The target was YajC, a subunit of the Sec translocon accessory complex, from Flavobacteriales.

Target sequence: MIRPQAKKQKKEKKFQNELNKGTKVVTHSGMHGKISEVNDTTCVIDTGSGKVVFEKNAISAELSLARTPVVDKKQ

Starting antibody Fv, numbered sequentially along each chain: VH: QVQLVQSGAEVKKPGASVKVSCKASGYTSEFTANNWVRQAPGQGLEWMGDILTFFGKTQYDKKFQGRVTMTRDTSISTAYMELSRLRSDDTAVYYCARLRLLVTDDDNWMVWGQGTTVTVSS VL: DIQMTQSPSFLSASVGDRVTITCRASQGINKYLAWYQQKPEKAPKRLIYAASNLDSGVPSRFSGSGSGTEFTLTISSLQPEDFATYYCQQYYTGPLTFGQGTKLEIK

Computed backbone of the complex, before any changes:
Amino acid sequence: MIRPQAKKQKKEKKFQNELNKGTKVVTHSGMHGKISEVNDTTCVIDTGSGKVVFEKNAISAELSLARTPVVDKKQ
Amino acid sequence: QVQLVQSGAEVKKPGASVKVSCKASGYTSEFTANNWVRQAPGQGLEWMGDILTFFGKTQYDKKFQGRVTMTRDTSISTAYMELSRLRSDDTAVYYCARLRLLVTDDDNWMVWGQGTTVTVSS
Amino acid sequence: DIQMTQSPSFLSASVGDRVTITCRASQGINKYLAWYQQKPEKAPKRLIYAASNLDSGVPSRFSGSGSGTEFTLTISSLQPEDFATYYCQQYYTGPLTFGQGTKLEIK
Repeated sequence: MIRPQAKKQKKEKKFQNELNKGTKVVTHSGMHGKISEVNDTTCVIDTGSGKVVFEKNAISAELSLARTPVVDKKQ
Repeated sequence: QVQLVQSGAEVKKPGASVKVSCKASGYTSEFTANNWVRQAPGQGLEWMGDILTFFGKTQYDKKFQGRVTMTRDTSISTAYMELSRLRSDDTAVYYCARLRLLVTDDDNWMVWGQGTTVTVSS
Repeated sequence: DIQMTQSPSFLSASVGDRVTITCRASQGINKYLAWYQQKPEKAPKRLIYAASNLDSGVPSRFSGSGSGTEFTLTISSLQPEDFATYYCQQYYTGPLTFGQGTKLEIK
């Protein structure tokens, strides 16, 4: 039986392996961008205000695959 | 190009269950959402729910909560919708629709299956 | 749930006409609105997403606009193949509700 932590790590790795030049992504902090380079453990993300180097694990699979953006619905 | 082929028409009695399949062919990806939408004769479109292919996470309209189960098998690129405790007003065409979530400029699409007619009658 | 109301329910127009269909949401949905075309006996086809973005392969005579609660679909020069029923759908929050539809008939 795969432990929940190991299963989560496998899914994160599977997602990270699908990150390619041109992929539109969202970081855990909510920063949107397009991948311009993919390295072993990092990506360069074009944020529209410049290119910034990120660790691959800073890219959120959940936010990148969201049906809708997370928004504050309070008045 | 991605194409969706749904399972064939079904005739069911009230109280039975139906399971509709939706197989994707062509370029396929786990980074998609599979939507299920039905249309009763002469009526508009009704969203039933969806499943995120990668996470398997589901969202159902409360109208179907407790009667609908959406699943997928990524190894054969197939999504499933099962509706239980059928009644006559479940008679409709059931569509699957898949959309790309992890997009690039060249890989951004939504496609629909051909529909599956489900008839529920005594 | 967010209710989507389309106007008009039926529309009759001639080839070459400019056609506008409106969609109103019961609460704000930002730009998370899609437009669909459905021809008789066929599956729907998405035309527009995020209120104004044209899907690939959709003719440029189709356009969308709006945000918040009011949205429009415009066909700038109606063609015979545009005879269909049109639906809006919000995807701001679940359930992802459709409008009741607008049937476009050619005079």

Every structure and effect on binding described here was predicted computationally, and none was measured.

## Variant 1: VH Leu102Phe and VL Tyr91Ala

VH Leu102 in CDR-H3 rested against target Phe15, Thr23 and Leu65, while VL Tyr91 in CDR-L3 grazed target Arg67 and Thr68. Together, the replacements were predicted to impair binding severely, and the starting design remained the running best.

Phe102 kept the leucine's partners and also reached target Glu18, Leu19 and Val25, whereas Ala91 only brushed Thr68. The larger ring may have fitted poorly, or losing the tyrosine may have left Arg67 less enclosed, but the two effects could not be separated.

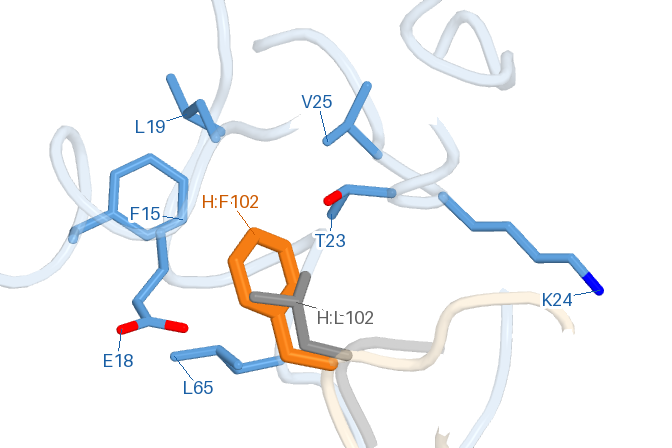
VH Leu102Phe among target residues including Phe15, Thr23 and Leu65, with the old side chain gray, the new one orange and the target's residues blue. Only one of the repeated predictions is pictured each time, with dashes for its possible hydrogen bonds; the text follows the consensus of the predictions, so the two can differ.

## Variant 2: VH Glu30Thr and VH Val103Gly

VH Glu30 in CDR-H1 formed a salt bridge with target Lys14. VH Val103 in CDR-H3 lay against target Lys24, and their backbones shared a hydrogen bond. This pair was predicted to impair binding and was dropped.

Thr30 and Gly103 made only glancing contacts, and VL Tyr32 came away from target Pro69. Threonine carries no charge and glycine makes a loop more flexible, so either could have loosened the interface.

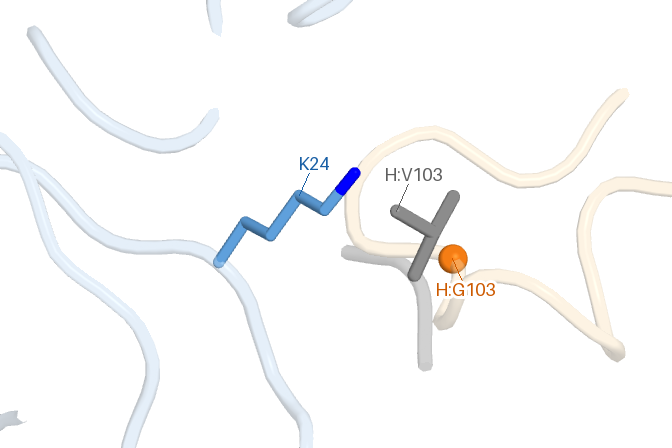
VH Val103Gly beside target Lys24.

## Variant 3: VH Glu30Tyr and VH Asp50Lys

Two acidic residues were replaced: VH Glu30, the partner of target Lys14, and VH Asp50 in CDR-H2, which sat against target Arg67 in a salt bridge. Predicted binding was greatly impaired relative to the running best, which stayed unchanged.

The Fv could not be placed reliably on the target, leaving the new contacts unknown. Removing two negative charges and putting a lysine near Arg67 plausibly made it a poor match for this basic surface.

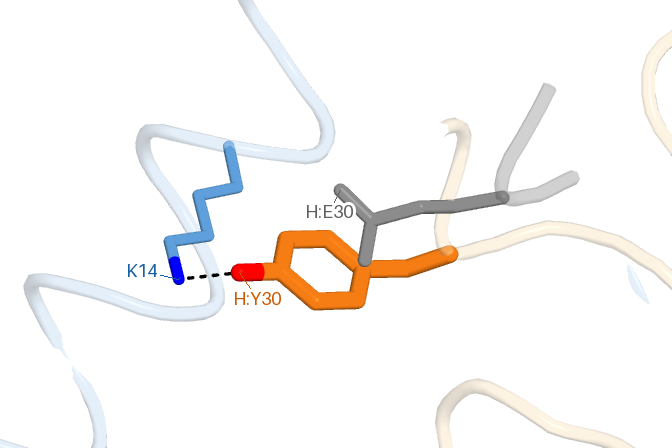
VH Glu30Tyr with target Lys14.

## Variant 4: VH Phe54Gln and VL Tyr32Ile

VH Phe54 in CDR-H2 nestled among target Lys11, Lys14, Phe15 and Leu65, with a backbone hydrogen bond to Lys11. VL Tyr32 in CDR-L1 leaned on target Pro69. The combination was predicted to impair binding sharply and was not kept.

No dependable bound arrangement emerged. Aromatic rings pack well against proline and the hydrocarbon stems of lysines, so lost packing at either site was a possible cause.

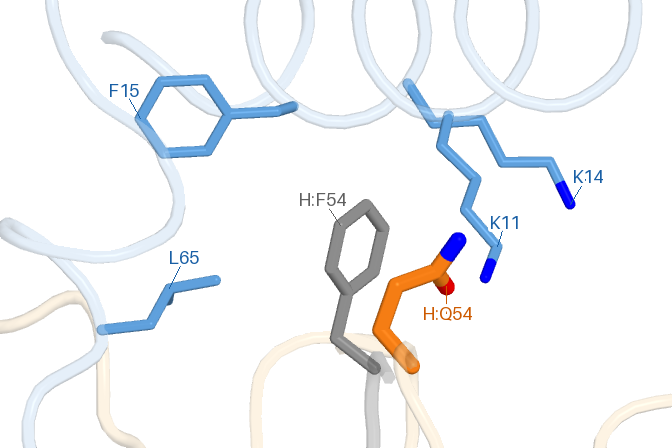
VH Phe54Gln with target Lys11, Lys14, Phe15 and Leu65.

## Variant 5: VH Val103Pro

VH Val103 held target Lys24 through both packing and a backbone hydrogen bond. Proline here was predicted to impair binding, so valine stayed.

Pro103 retained the hydrogen bond but lost the packing, while neighbouring VH Leu102 picked up target Ser64. This suggested that the valine side chain mattered in its own right, although proline's rigid backbone may also have strained the loop.

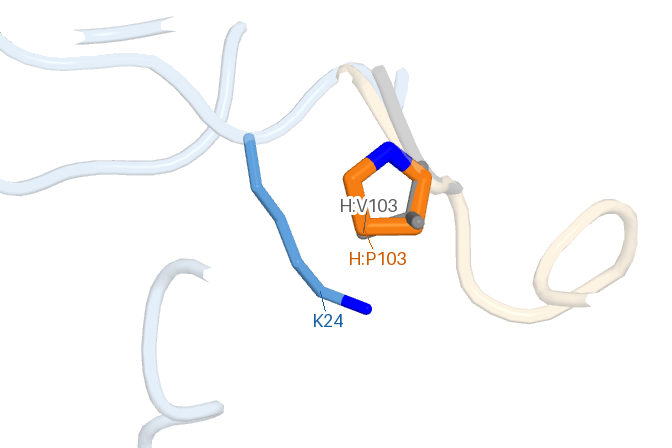
VH Val103Pro next to target Lys24.

## Variant 6: VH Asp50Leu

A nonpolar residue of similar size replaced VH Asp50, the salt-bridge partner of target Arg67. The prediction was a large impairment of binding, and the running best stood.

Leu50 merely skimmed target Val70. Elsewhere, VH Phe55 gained target Leu65, but VH Phe54 lost its packing with target Phe15, as did VH Val103 with target Lys24. Arg67 probably needed a nearby negative charge to settle against the Fv.

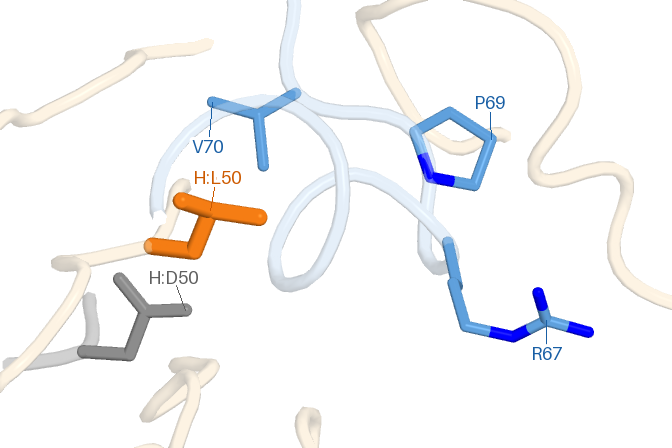
VH Asp50Leu with target Arg67, Pro69 and Val70.

## Variant 7: VL Tyr92Asn

VL Tyr92 in CDR-L3 made a backbone hydrogen bond to target Thr68. Asparagine was predicted to leave binding essentially unchanged and was not adopted.

Asn92 kept only a faint contact with Thr68, implying that neither the ring nor that hydrogen bond contributed much in this design.

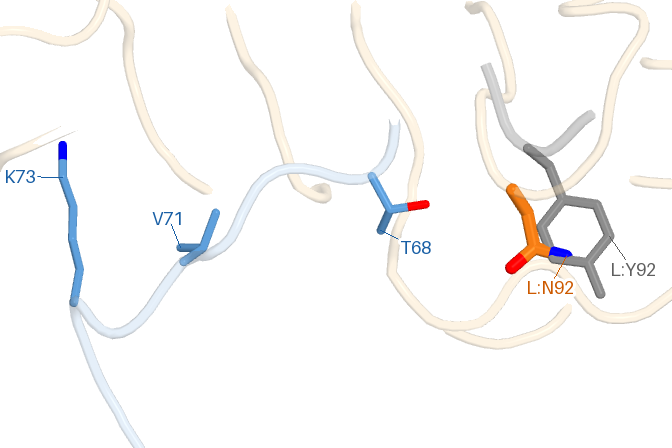
VL Tyr92Asn with target Thr68, Val71 and Lys73.

## Variant 8: VH Glu30Trp and VL Tyr92Asn

The same replacement beside target Thr68 was combined with tryptophan in place of VH Glu30, which paired with target Lys14. The two were predicted to impair binding, and neither was carried forward.

Trp30 lay against Lys14 but could not offset its charge, and Asn92 again brushed Thr68. Since Tyr92Asn alone had been neutral, the missing salt bridge was the likelier cause.

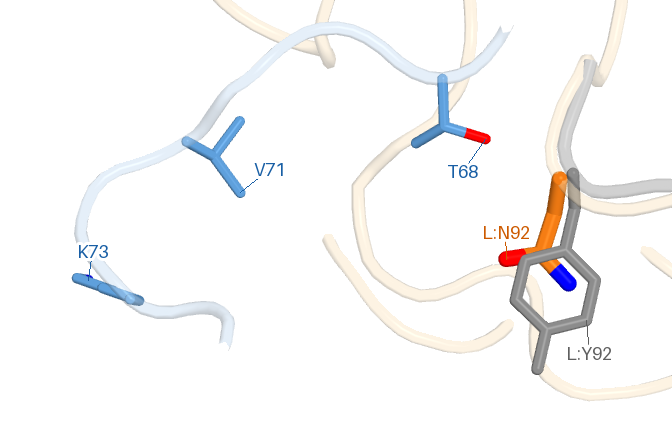
VL Tyr92Asn, one of the paired replacements, with target Thr68, Val71 and Lys73.

## Variant 9: VH Glu30Arg

This replacement reversed the charge of VH Glu30 opposite target Lys14. Binding was impaired in the prediction, and the running best kept its glutamate.

Arg30 packed against target Lys14 and Glu18 and formed a salt bridge with the latter, and the Fv shifted on the target. The new bridge apparently did not make up for losing the old one and bringing a positive charge close to Lys14.

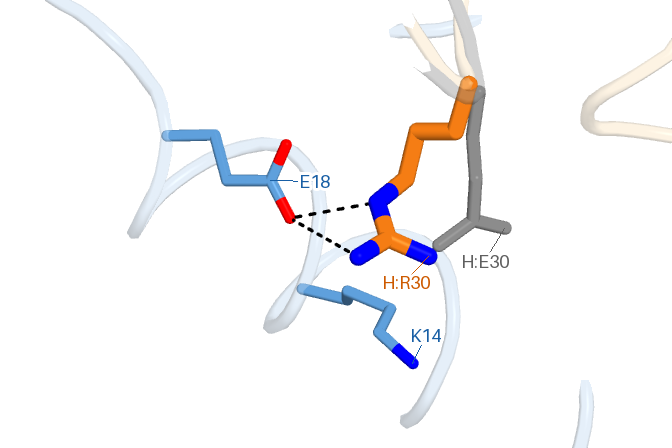
VH Glu30Arg with target Lys14 and Glu18.

## Variant 10: VH Leu52Asn

VH Leu52 in CDR-H2 lay against target Arg67. Asparagine was predicted to improve binding, and this variant became the running best.

Asn52 formed a hydrogen bond to the backbone of target Leu65. New packing appeared between VH Glu30 and target Lys14, VH Phe55 and Leu65, and VH Leu99 and Arg67, while VH Asp50 lost its packing with that arginine. The small amide probably helped by satisfying a backbone group that leucine could not, and perhaps let its neighbours settle closer.

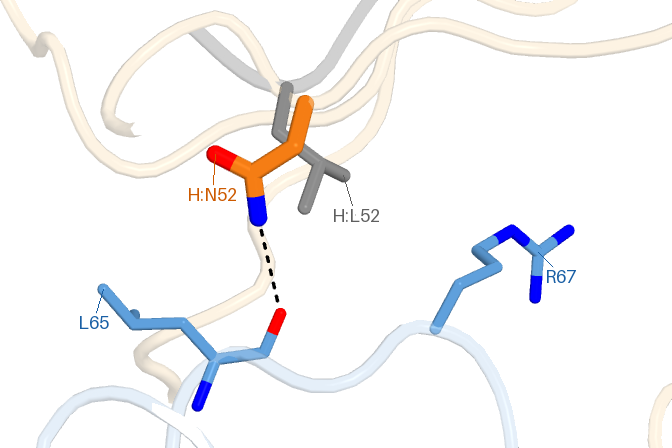
VH Leu52Asn with target Leu65 and Arg67.

## Variant 11: VH Asn35Glu and VL Tyr32Lys

In the running best, VH Asn35 in CDR-H1 only just reached target Arg67. VL Tyr32 rested on target Pro69 and hydrogen-bonded to target Asp72. Predicted binding improved with the pair, and both joined Asn52 in the running best.

Glu35 formed a salt bridge with Arg67, while Lys32 kept the Pro69 contact without the bond to Asp72. Packing was lost between VH Glu30 and target Lys14, and between VH Thr104 and target Thr23. The new salt bridge offered a plausible explanation, but this variant alone could not assign the credit.

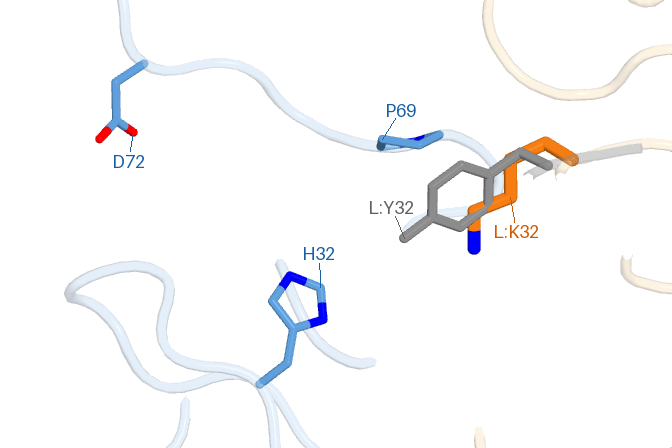
VL Tyr32Lys with target His32, Pro69 and Asp72.

## Variant 12: VH Glu35Asn

VH Glu35, now paired with target Arg67, was returned to asparagine while VL Lys32 stayed. The reversal was predicted to impair binding heavily, so glutamate was retained.

Asn35 again scarcely met Arg67, and new packing from VH Ala33 onto the arginine did not compensate. This isolated Glu35 as a major contributor, most likely through its charge. It gave no evidence that Lys32 helped on its own.

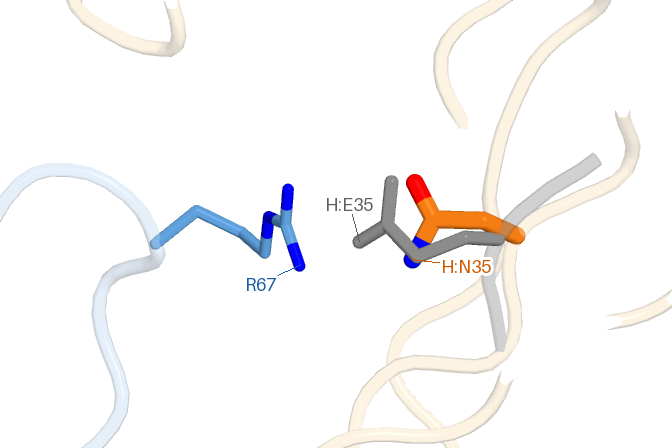
VH Glu35Asn beside target Arg67.

## Variant 13: VH Glu30Trp

VH Glu30, still bridged to target Lys14, was replaced by tryptophan with no accompanying change. Compared with the running best, this was predicted to impair binding, and it was set aside.

Trp30 found no consistent contact with the target. As with arginine earlier, the result suggested that bulk could not substitute for a negative charge facing Lys14.

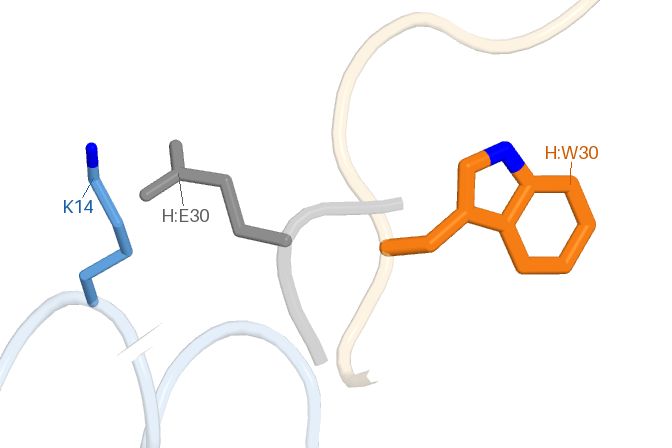
VH Glu30Trp with target Lys14.

## Variant 14: VH Val103Pro

Proline was tried in the updated running best, where VH Val103 still packed against target Lys24 and bonded to its backbone. It was again predicted to impair binding and was discarded.

The hydrogen bond survived and the packing disappeared, just as in variant 5. The preference for valine therefore seemed to hold despite the changes around target Arg67.

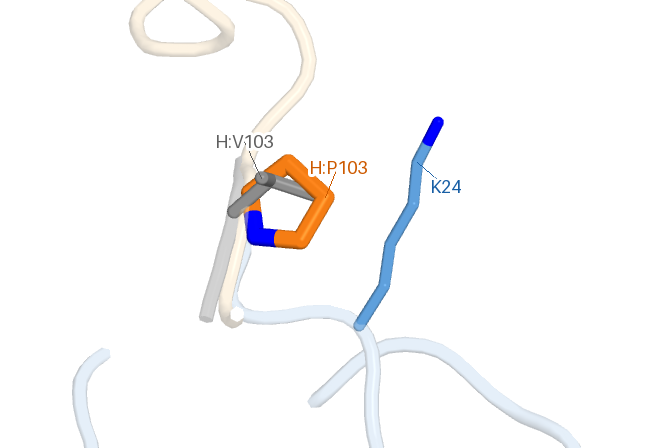
VH Val103Pro opposite target Lys24.

## Variant 15: VH Glu30Asp and VH Val103Pro

VH Glu30, facing target Lys14, was shortened to aspartate, and proline replaced VH Val103 against target Lys24. Impaired binding was predicted, leaving the running best as it was.

Asp30 preserved the salt bridge, while Pro103 again kept only the backbone hydrogen bond. Proline alone could account for the decline, so aspartate may have been tolerated, though it was never tested separately.

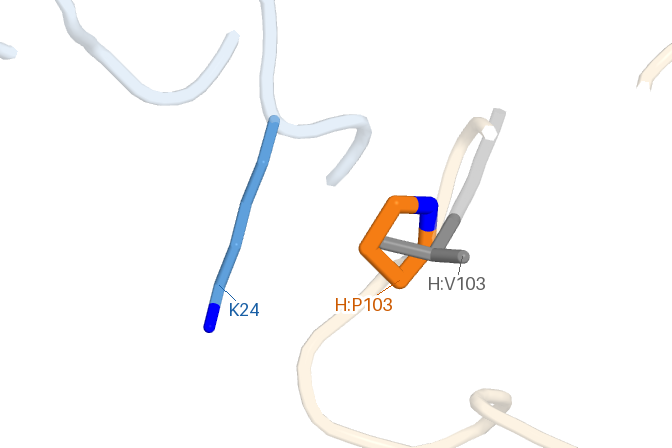
VH Val103Pro, one of the paired replacements, with target Lys24.

## Final design

The best design overall was variant 11, carrying VH Asn35Glu, VH Leu52Asn and VL Tyr32Lys. Its predicted binding was greatly improved over the start, and its interface was modelled with confidence.

Final sequence: VH: QVQLVQSGAEVKKPGASVKVSCKASGYTSEFTANEWVRQAPGQGLEWMGDINTFFGKTQYDKKFQGRVTMTRDTSISTAYMELSRLRSDDTAVYYCARLRLLVTDDDNWMVWGQGTTVTVSS VL: DIQMTQSPSFLSASVGDRVTITCRASQGINKKLAWYQQKPEKAPKRLIYAASNLDSGVPSRFSGSGSGTEFTLTISSLQPEDFATYYCQQYYTGPLTFGQGTKLEIK

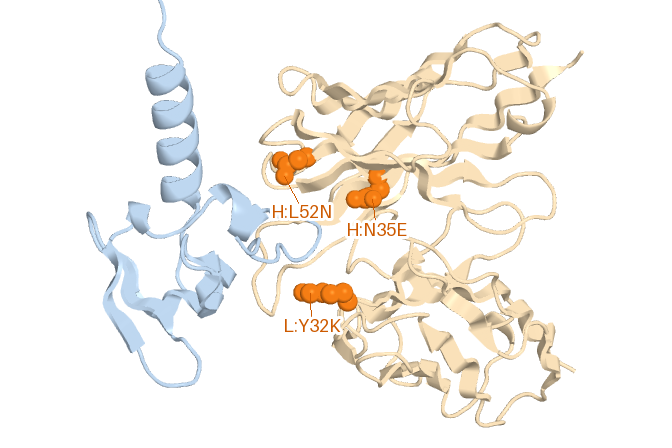
The whole final complex, with the target pale blue, the Fv pale orange and the side chains that differ from the start as orange spheres.

## What the predictions favored

The predictions favored acidic side chains opposite the target's basic ones, above all at Arg67. Removing its acidic partner was very costly, whether that was VH Asp50 in the starting design or VH Glu35, which held the salt bridge in the final one. VH position 30 favored glutamate facing target Lys14. VH Asp105 also bridged to target Lys24 and Lys34, but was never varied.

VH Phe31, Phe54, Phe55, Leu101 and Leu102 formed a nonpolar cluster around target Leu65, although their individual contributions were not isolated. Beside them, VH position 52 favored a small hydrogen-bonding asparagine over leucine. VH position 103 favored valine, which combined packing with a backbone bond to target Lys24, while VL position 92 tolerated asparagine.

The predictions argued against removing or reversing the negative charges near target Lys14 and Arg67, and against proline at VH position 103. VH Val103Gly, VH Phe54Gln, VH Leu102Phe, VL Tyr32Ile and VL Tyr91Ala also warranted caution, though each was seen only as half of an unfavorable pair.